Scientist: What is the target?

Colleague: A cyclase from Gammaproteobacteria, possibly just one domain of it. The site consists mostly of strands, including the one at its C-terminus.

Scientist: The target sequence is MNTMVMIEINNGTFDDWKKGFDDLADQRAQFSRNAKVGKIDDNTAIVVVDVFDPAGMMAMFNSDAAKKMAEEMGVVRTPYKLQEMG

Our starting design, a 78-residue minibinder, is MVEVEVLSVKPFRDDDGNLAYLVVLRTKEDDTSVEYARELADAAREYLSENYSEFSDDIKDVAVALIGLIVFAVVIPN

The predicted pose of the binder on its target:
Amino acid sequence: MNTMVMIEINNGTFDDWKKGFDDLADQRAQFSRNAKVGKIDDNTAIVVVDVFDPAGMMAMFNSDAAKKMAEEMGVVRTPYKLQEMG
Amino acid sequence: MVEVEVLSVKPFRDDDGNLAYLVVLRTKEDDTSVEYARELADAAREYLSENYSEFSDDIKDVAVALIGLIVFAVVIPN
């Protein structure tokens, strides 16, 4: 896994966010694979994923669908580059 | 000898229900080498082994993100 995305959900819950996240699975498959989603708490999620097209990921974060989630649930996404240690 | 401070540990479960750990560390050095990253990953695993009785050191994946002196270590046991 080469990418970690920290998700803050400022006006909603993990379950609300997870439904929207799952609805975008086909779009995510165009730039990533093997996503693992964790619930840190009701307002914080972690996504660990293998991104093979970083530009595609940024395009999806800037998409109308992602902006709608941000507006509706107060979602803030912070990607971090992971170094795999085995 | 790596010098780190463990700032937090956040256990979480993935979609399959498997336990994993987000470990946040503060380092003394702003070093980006692979060798240093491995030392930080090892420090995170050692901390978990010493402090979390349910932790298994049979590791599926370990990965780190280094942001200045802050380190995120994601530790995924088998």

How are its variants assessed?

Colleague: Each is compared with the current lead, initially the starting design. All structures, and all gains or losses in binding, are computed rather than measured.

Scientist: Does V62W strengthen the binder's hold on the target?

Colleague: No, predicted binding gets weaker. In the binder's third strand, V62 packs against target M85 and shares a backbone hydrogen bond with it. Tryptophan loses both and only grazes target Q83 and E84, probably because its bulk disturbs the strand pairing.

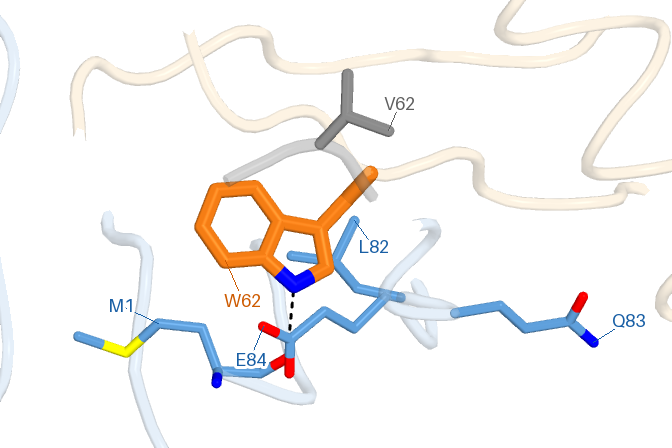
V62W near target Q83 and E84, with the old binder overlaid on the new pose; the old side chain is gray, the new one orange and target residues blue. Each close-up shows one of several predicted models, with close polar atoms joined by dashes; only those that persist from model to model count as bonds in the text.

Scientist: Is V64A favourable or unfavourable?

Colleague: Strongly unfavourable, with no reliable complex predicted. V64, on the same strand, forms a backbone hydrogen bond with target Q83. Alanine could too, so valine's greater preference for strands may be what matters.

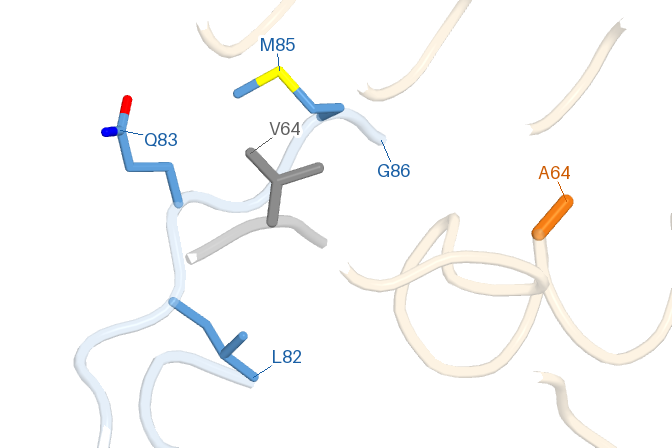
V64A overlaid on the earlier pose, near target Q83 and M85.

Scientist: Suppose I claim that F12S binds better than the current lead.

Colleague: I disagree; it is predicted to bind far worse. F12, in the binder's first strand, covers target G38, I40 and I46. With serine no dependable pose emerges, suggesting that this patch needs a large nonpolar partner.

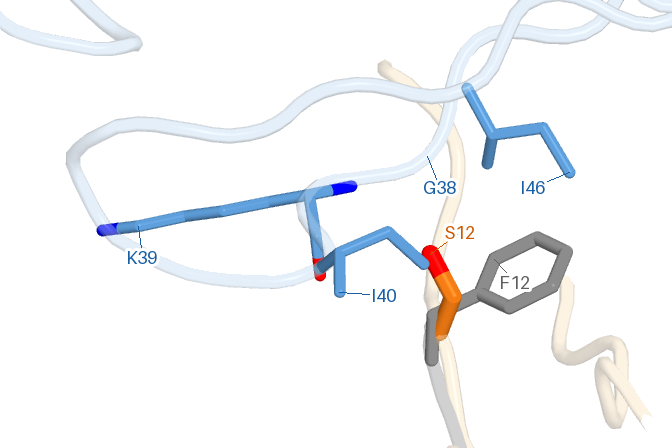
F12S overlaid on the earlier pose, near target G38, I40 and I46.

Scientist: Does F72M tighten binding?

Colleague: No, it is expected to weaken it. Methionine in the binder's fourth strand still meets target M4 and Y80, but contacts elsewhere disappear, including binder D15's salt bridge to target K18. The rigid ring may position the binder better.

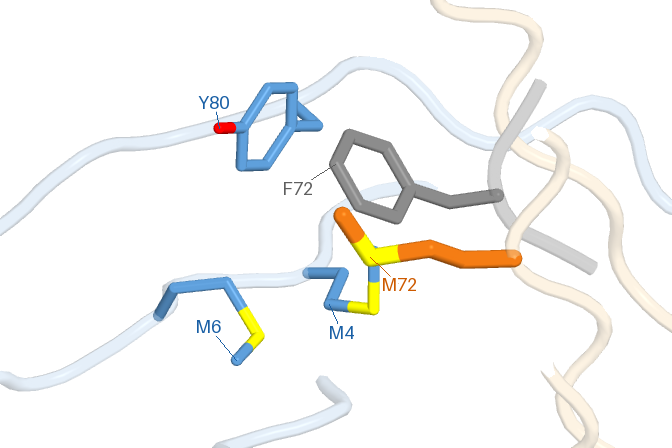
F72M with target M4, M6 and Y80.

Scientist: How would you rate D15I?

Colleague: Unfavourable, by prediction. Isoleucine in this binder loop cannot make the salt bridge to target K18 and finds no lasting partner. New packing between binder R38 and target M85 apparently fails to compensate.

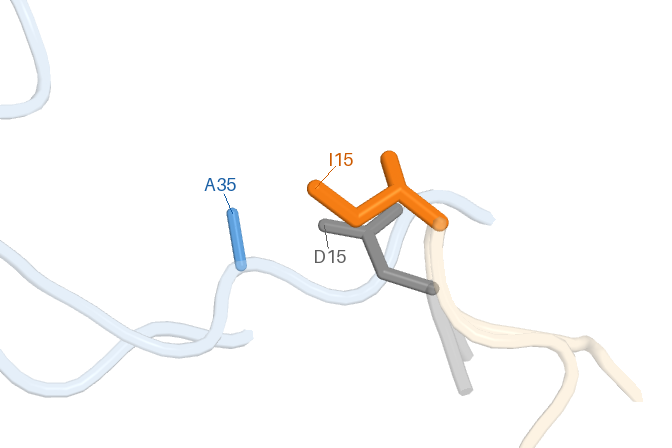
D15I near target A35, with the old binder overlaid on the new pose.

Scientist: V74F makes a better binder. Agree or disagree?

Colleague: Disagree; modelled binding is far worse. V74, in the binder's fourth strand, rests against target V48. Phenylalanine yields no trustworthy pose, perhaps because the ring overfills that space.

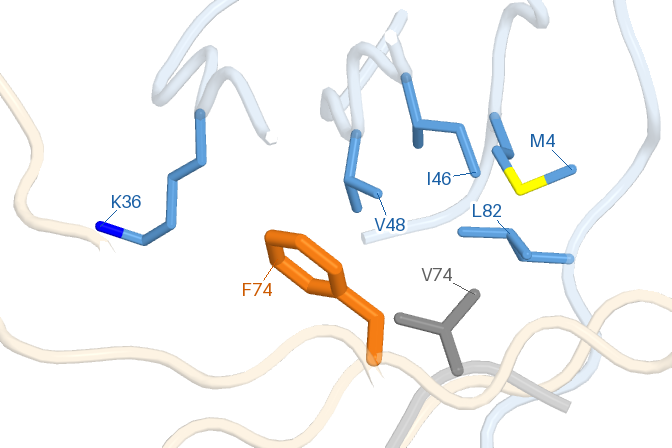
V74F with target residues including I46, V48 and L82.

Scientist: Does A37W improve the grip?

Colleague: No, predicted binding falls. A37, in the binder's helix, touches target M85. Tryptophan keeps that contact and reaches target Q83, but binder V62 stops packing on M85. The rigid ring may crowd this corner.

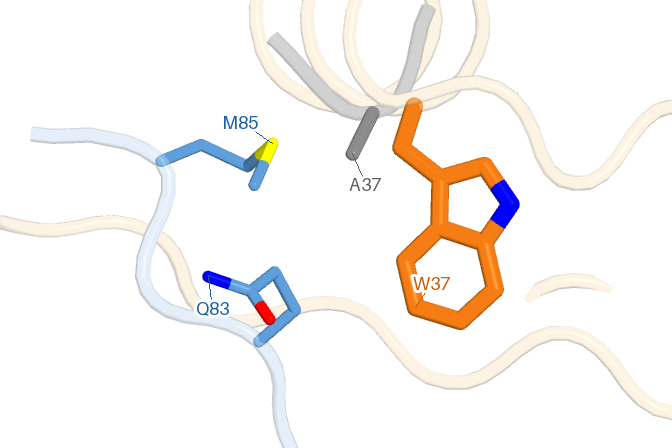
A37W with target Q83 and M85.

Scientist: Is F12D favourable or unfavourable?

Colleague: Strongly unfavourable in the prediction. Like serine, aspartate gives no credible pose. Both remove the ring covering target G38, I40 and I46, and aspartate would also bring charge to a nonpolar surface.

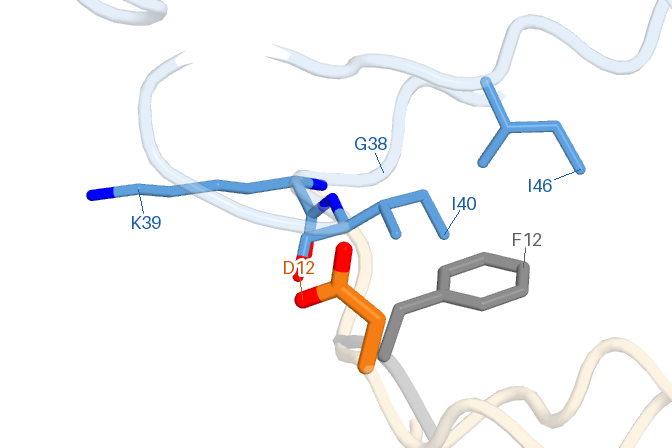
F12D overlaid on the earlier pose, near target G38, I40 and I46.

Scientist: Would you agree that D14M beats the current lead?

Colleague: No, they are predicted to be about equal, so it is not kept. Methionine in the binder's first strand packs on target K36 and V37, which aspartate only brushes. Losses elsewhere, including the salt bridge to target K18, may cancel the gain.

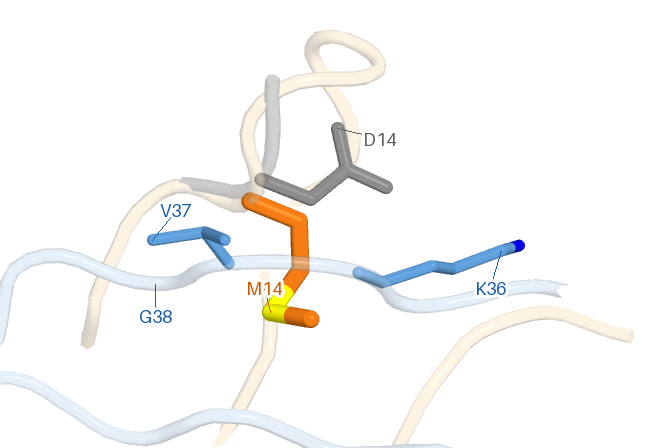
D14M with target K36, V37 and G38.

Scientist: Does R38F strengthen binding?

Colleague: No, predicted binding drops sharply, with no convincing pose. From the binder's helix, R38 hydrogen-bonds to the backbone of target M85. A phenylalanine side chain cannot do that, which may explain the loss.

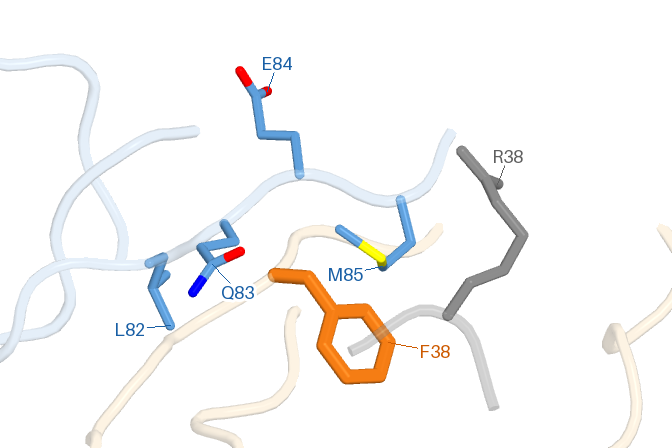
R38F overlaid on the earlier pose, near target E84 and M85.

Scientist: What is the verdict on A65V?

Colleague: Unfavourable, as modelled. Valine in the binder's third strand packs against target Y80 and L82, which alanine hardly reaches, but binder V62 loses its packing on target M85. The added bulk may shift the strand.

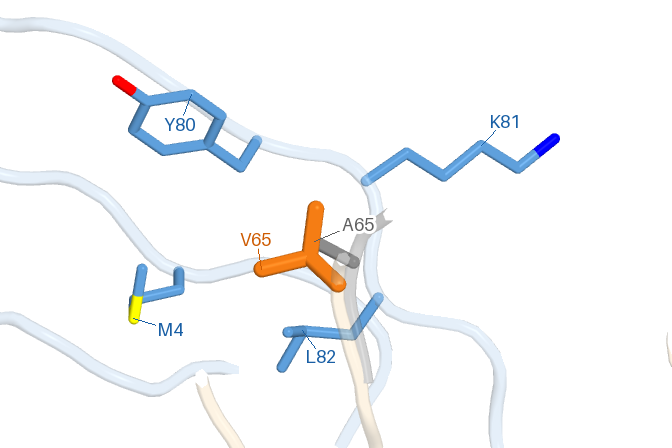
A65V with target Y80, K81 and L82.

Scientist: My claim is that D61S is a better binder.

Colleague: Agreed, it is predicted to bind better and becomes the current lead. D61, in the binder's third strand, sits near the like charge of target E84. Serine presumably relieves that repulsion, and it contacts target G86. Binder R45 and V62 gain hydrogen bonds to G86's backbone, while binder V64 takes over from V62 in packing on target M85.

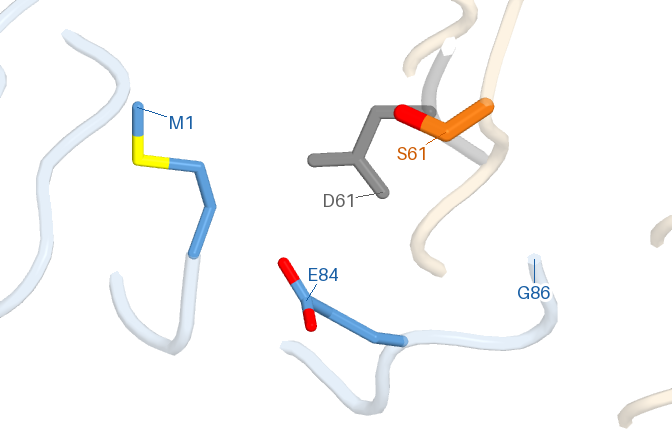
D61S with target M1, E84 and G86.

Scientist: Does A20W strengthen that lead's hold?

Colleague: Yes, predicted binding rises greatly, so the lead is now D61S+A20W. Alanine in the binder's second strand has no steady partner, whereas tryptophan lies against target K36 and V48, apparently filling unused space. Binder D16 also gains a salt bridge to target K36, and binder S61 a hydrogen bond to target E84.

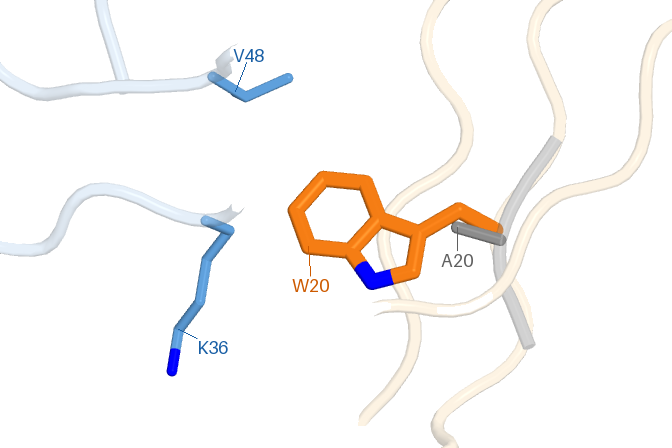
A20W with target K36 and V48.

Scientist: Is W20D favourable or unfavourable?

Colleague: Strongly unfavourable, by prediction. Aspartate scarcely touches target K36 and loses target V48. Binder D14 picks up a salt bridge to K36, but the one to target K18 goes. As the comparison with alanine suggests, this position seems to need a broad packing surface.

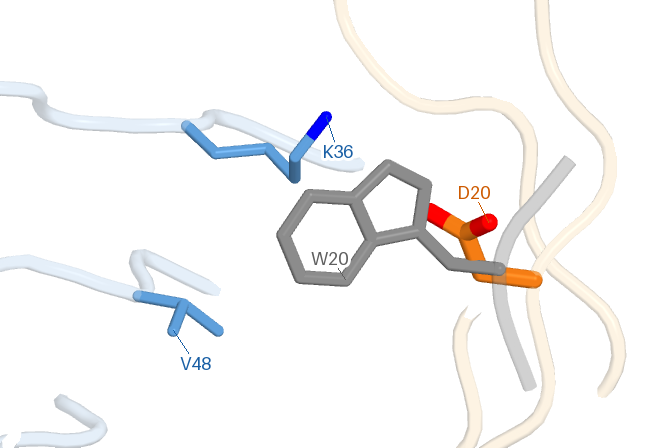
W20D with target K36 and V48.

Scientist: I76K improves on the current lead. Agree or disagree?

Colleague: Disagree; it is expected to bind far worse. In this lead, I76 in the binder's fourth strand packs on target M1. Lysine nearly loses that contact, and the hydrogen bonds from binder R38 and S61 vanish. A nonpolar side chain probably seats this edge better.

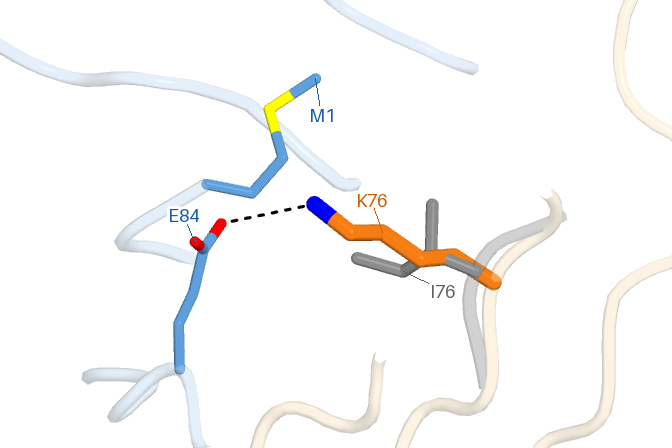
I76K with target M1 and E84.

Scientist: Does A37M strengthen binding?

Colleague: Yes, in the prediction, making D61S+A20W+A37M the current lead. Methionine packs on target M85 as alanine does, and binder V64 regains its contact there. A flexible chain may fit around M85 where tryptophan, tried on the starting design, is too bulky.

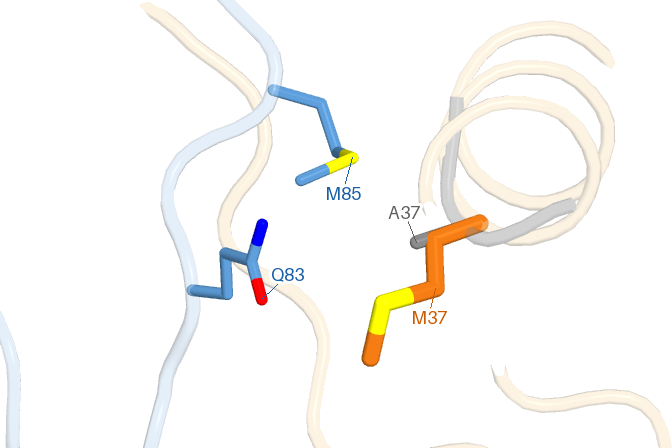
A37M with target Q83 and M85.

Scientist: How would you rate R45K?

Colleague: It is predicted to be unfavourable. R45, in the binder's helix, only skims target G86 in this lead, and lysine has no persistent contact. Binder V62 loses its backbone bond to G86, and binder V64 its packing on target M85. Arginine may help steady the target's tail.

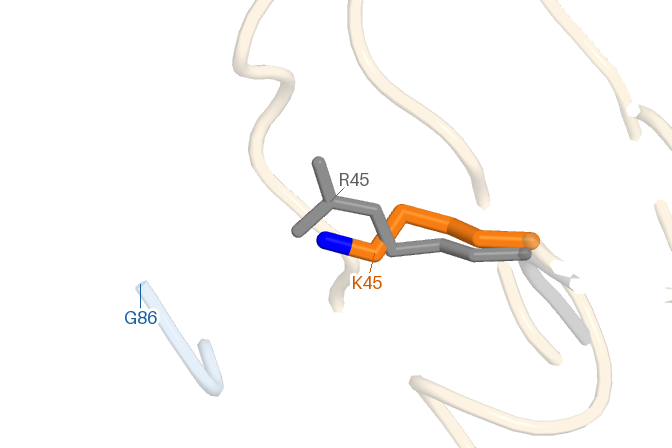
R45K with target G86.

Scientist: Suppose I claim that M37Q binds better.

Colleague: I disagree; predicted binding is about equal, and methionine stays. Glutamine also packs on target M85, suggesting that length and flexibility matter more here than being nonpolar.

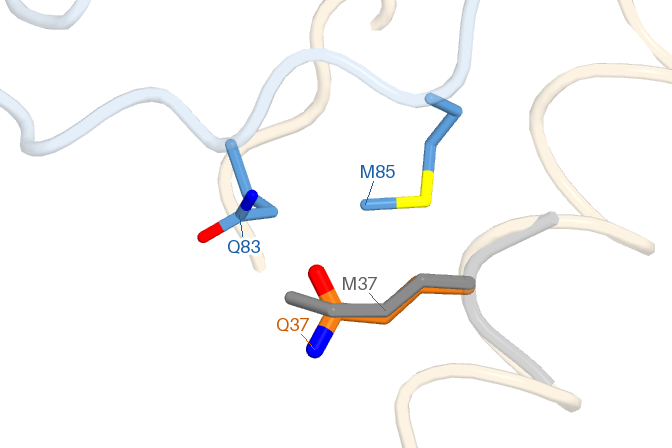
M37Q with target Q83 and M85.

Scientist: Does S61Y tighten the hold?

Colleague: No, predicted binding is much weaker. Tyrosine keeps serine's hydrogen bond to target E84 and contact with target G86, packs on E84, and bonds to the backbone of target M1. Binder A63 loses its packing on E84. Crowding is possible, but these contacts don't explain so large a drop.

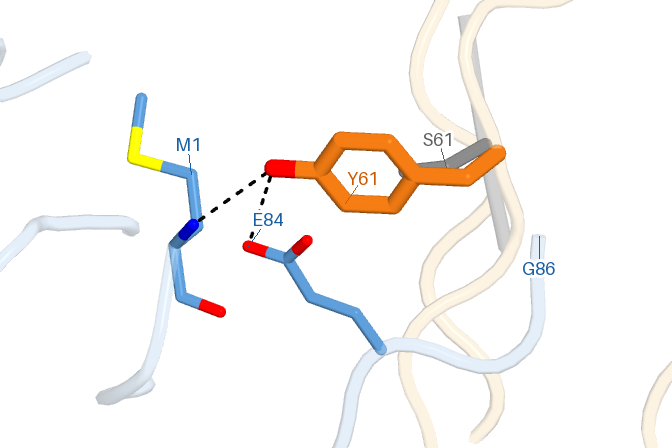
S61Y with target M1, E84 and G86.

Scientist: Which design is best overall?

Colleague: D61S+A20W+A37M, which has a confidently modelled interface and is predicted to bind far better than the starting design. Its sequence is MVEVEVLSVKPFRDDDGNLWYLVVLRTKEDDTSVEYMRELADAAREYLSENYSEFSDDIKSVAVALIGLIVFAVVIPN

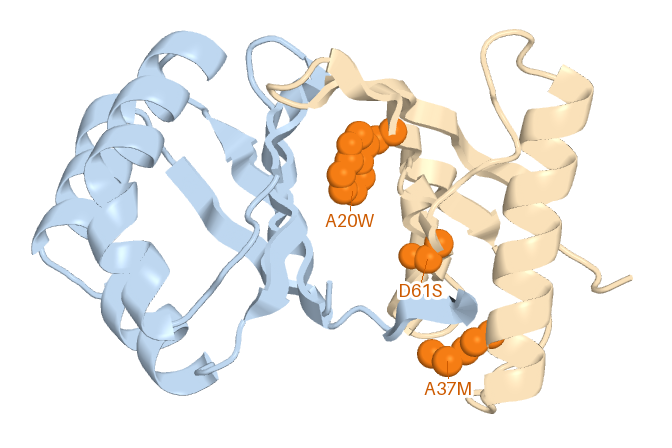
The final complex, with the target pale blue, the binder pale orange and side chains that differ from the start as orange spheres.

Scientist: What does this target want from a binder?

Colleague: The predictions favour a binder strand paired with the target's Q83 to G86, carrying valines at 62 and 64 and a small, uncharged serine at 61 beside target E84. On the binder's helix, they favour flexible methionine or glutamine at 37 against target M85, with arginines retained at 38 and 45.

They also favour aromatic binder residues: F12 over target G38, I40 and I46, W20 against target K36 and V48, and F72 against target M4 and Y80. Binder V74 and I76 supply smaller nonpolar contacts, while the loop aspartates D15 and D16 pair with target K18 and K36.

They argue against small polar replacements at binder positions 12 and 20, negative charge at 61, lysine at 76, and aromatic rings at 37, 38, 61, 62 or 74. Even valine at 65 is disfavoured, so added contact is no sure gain when the surrounding interface has to give way.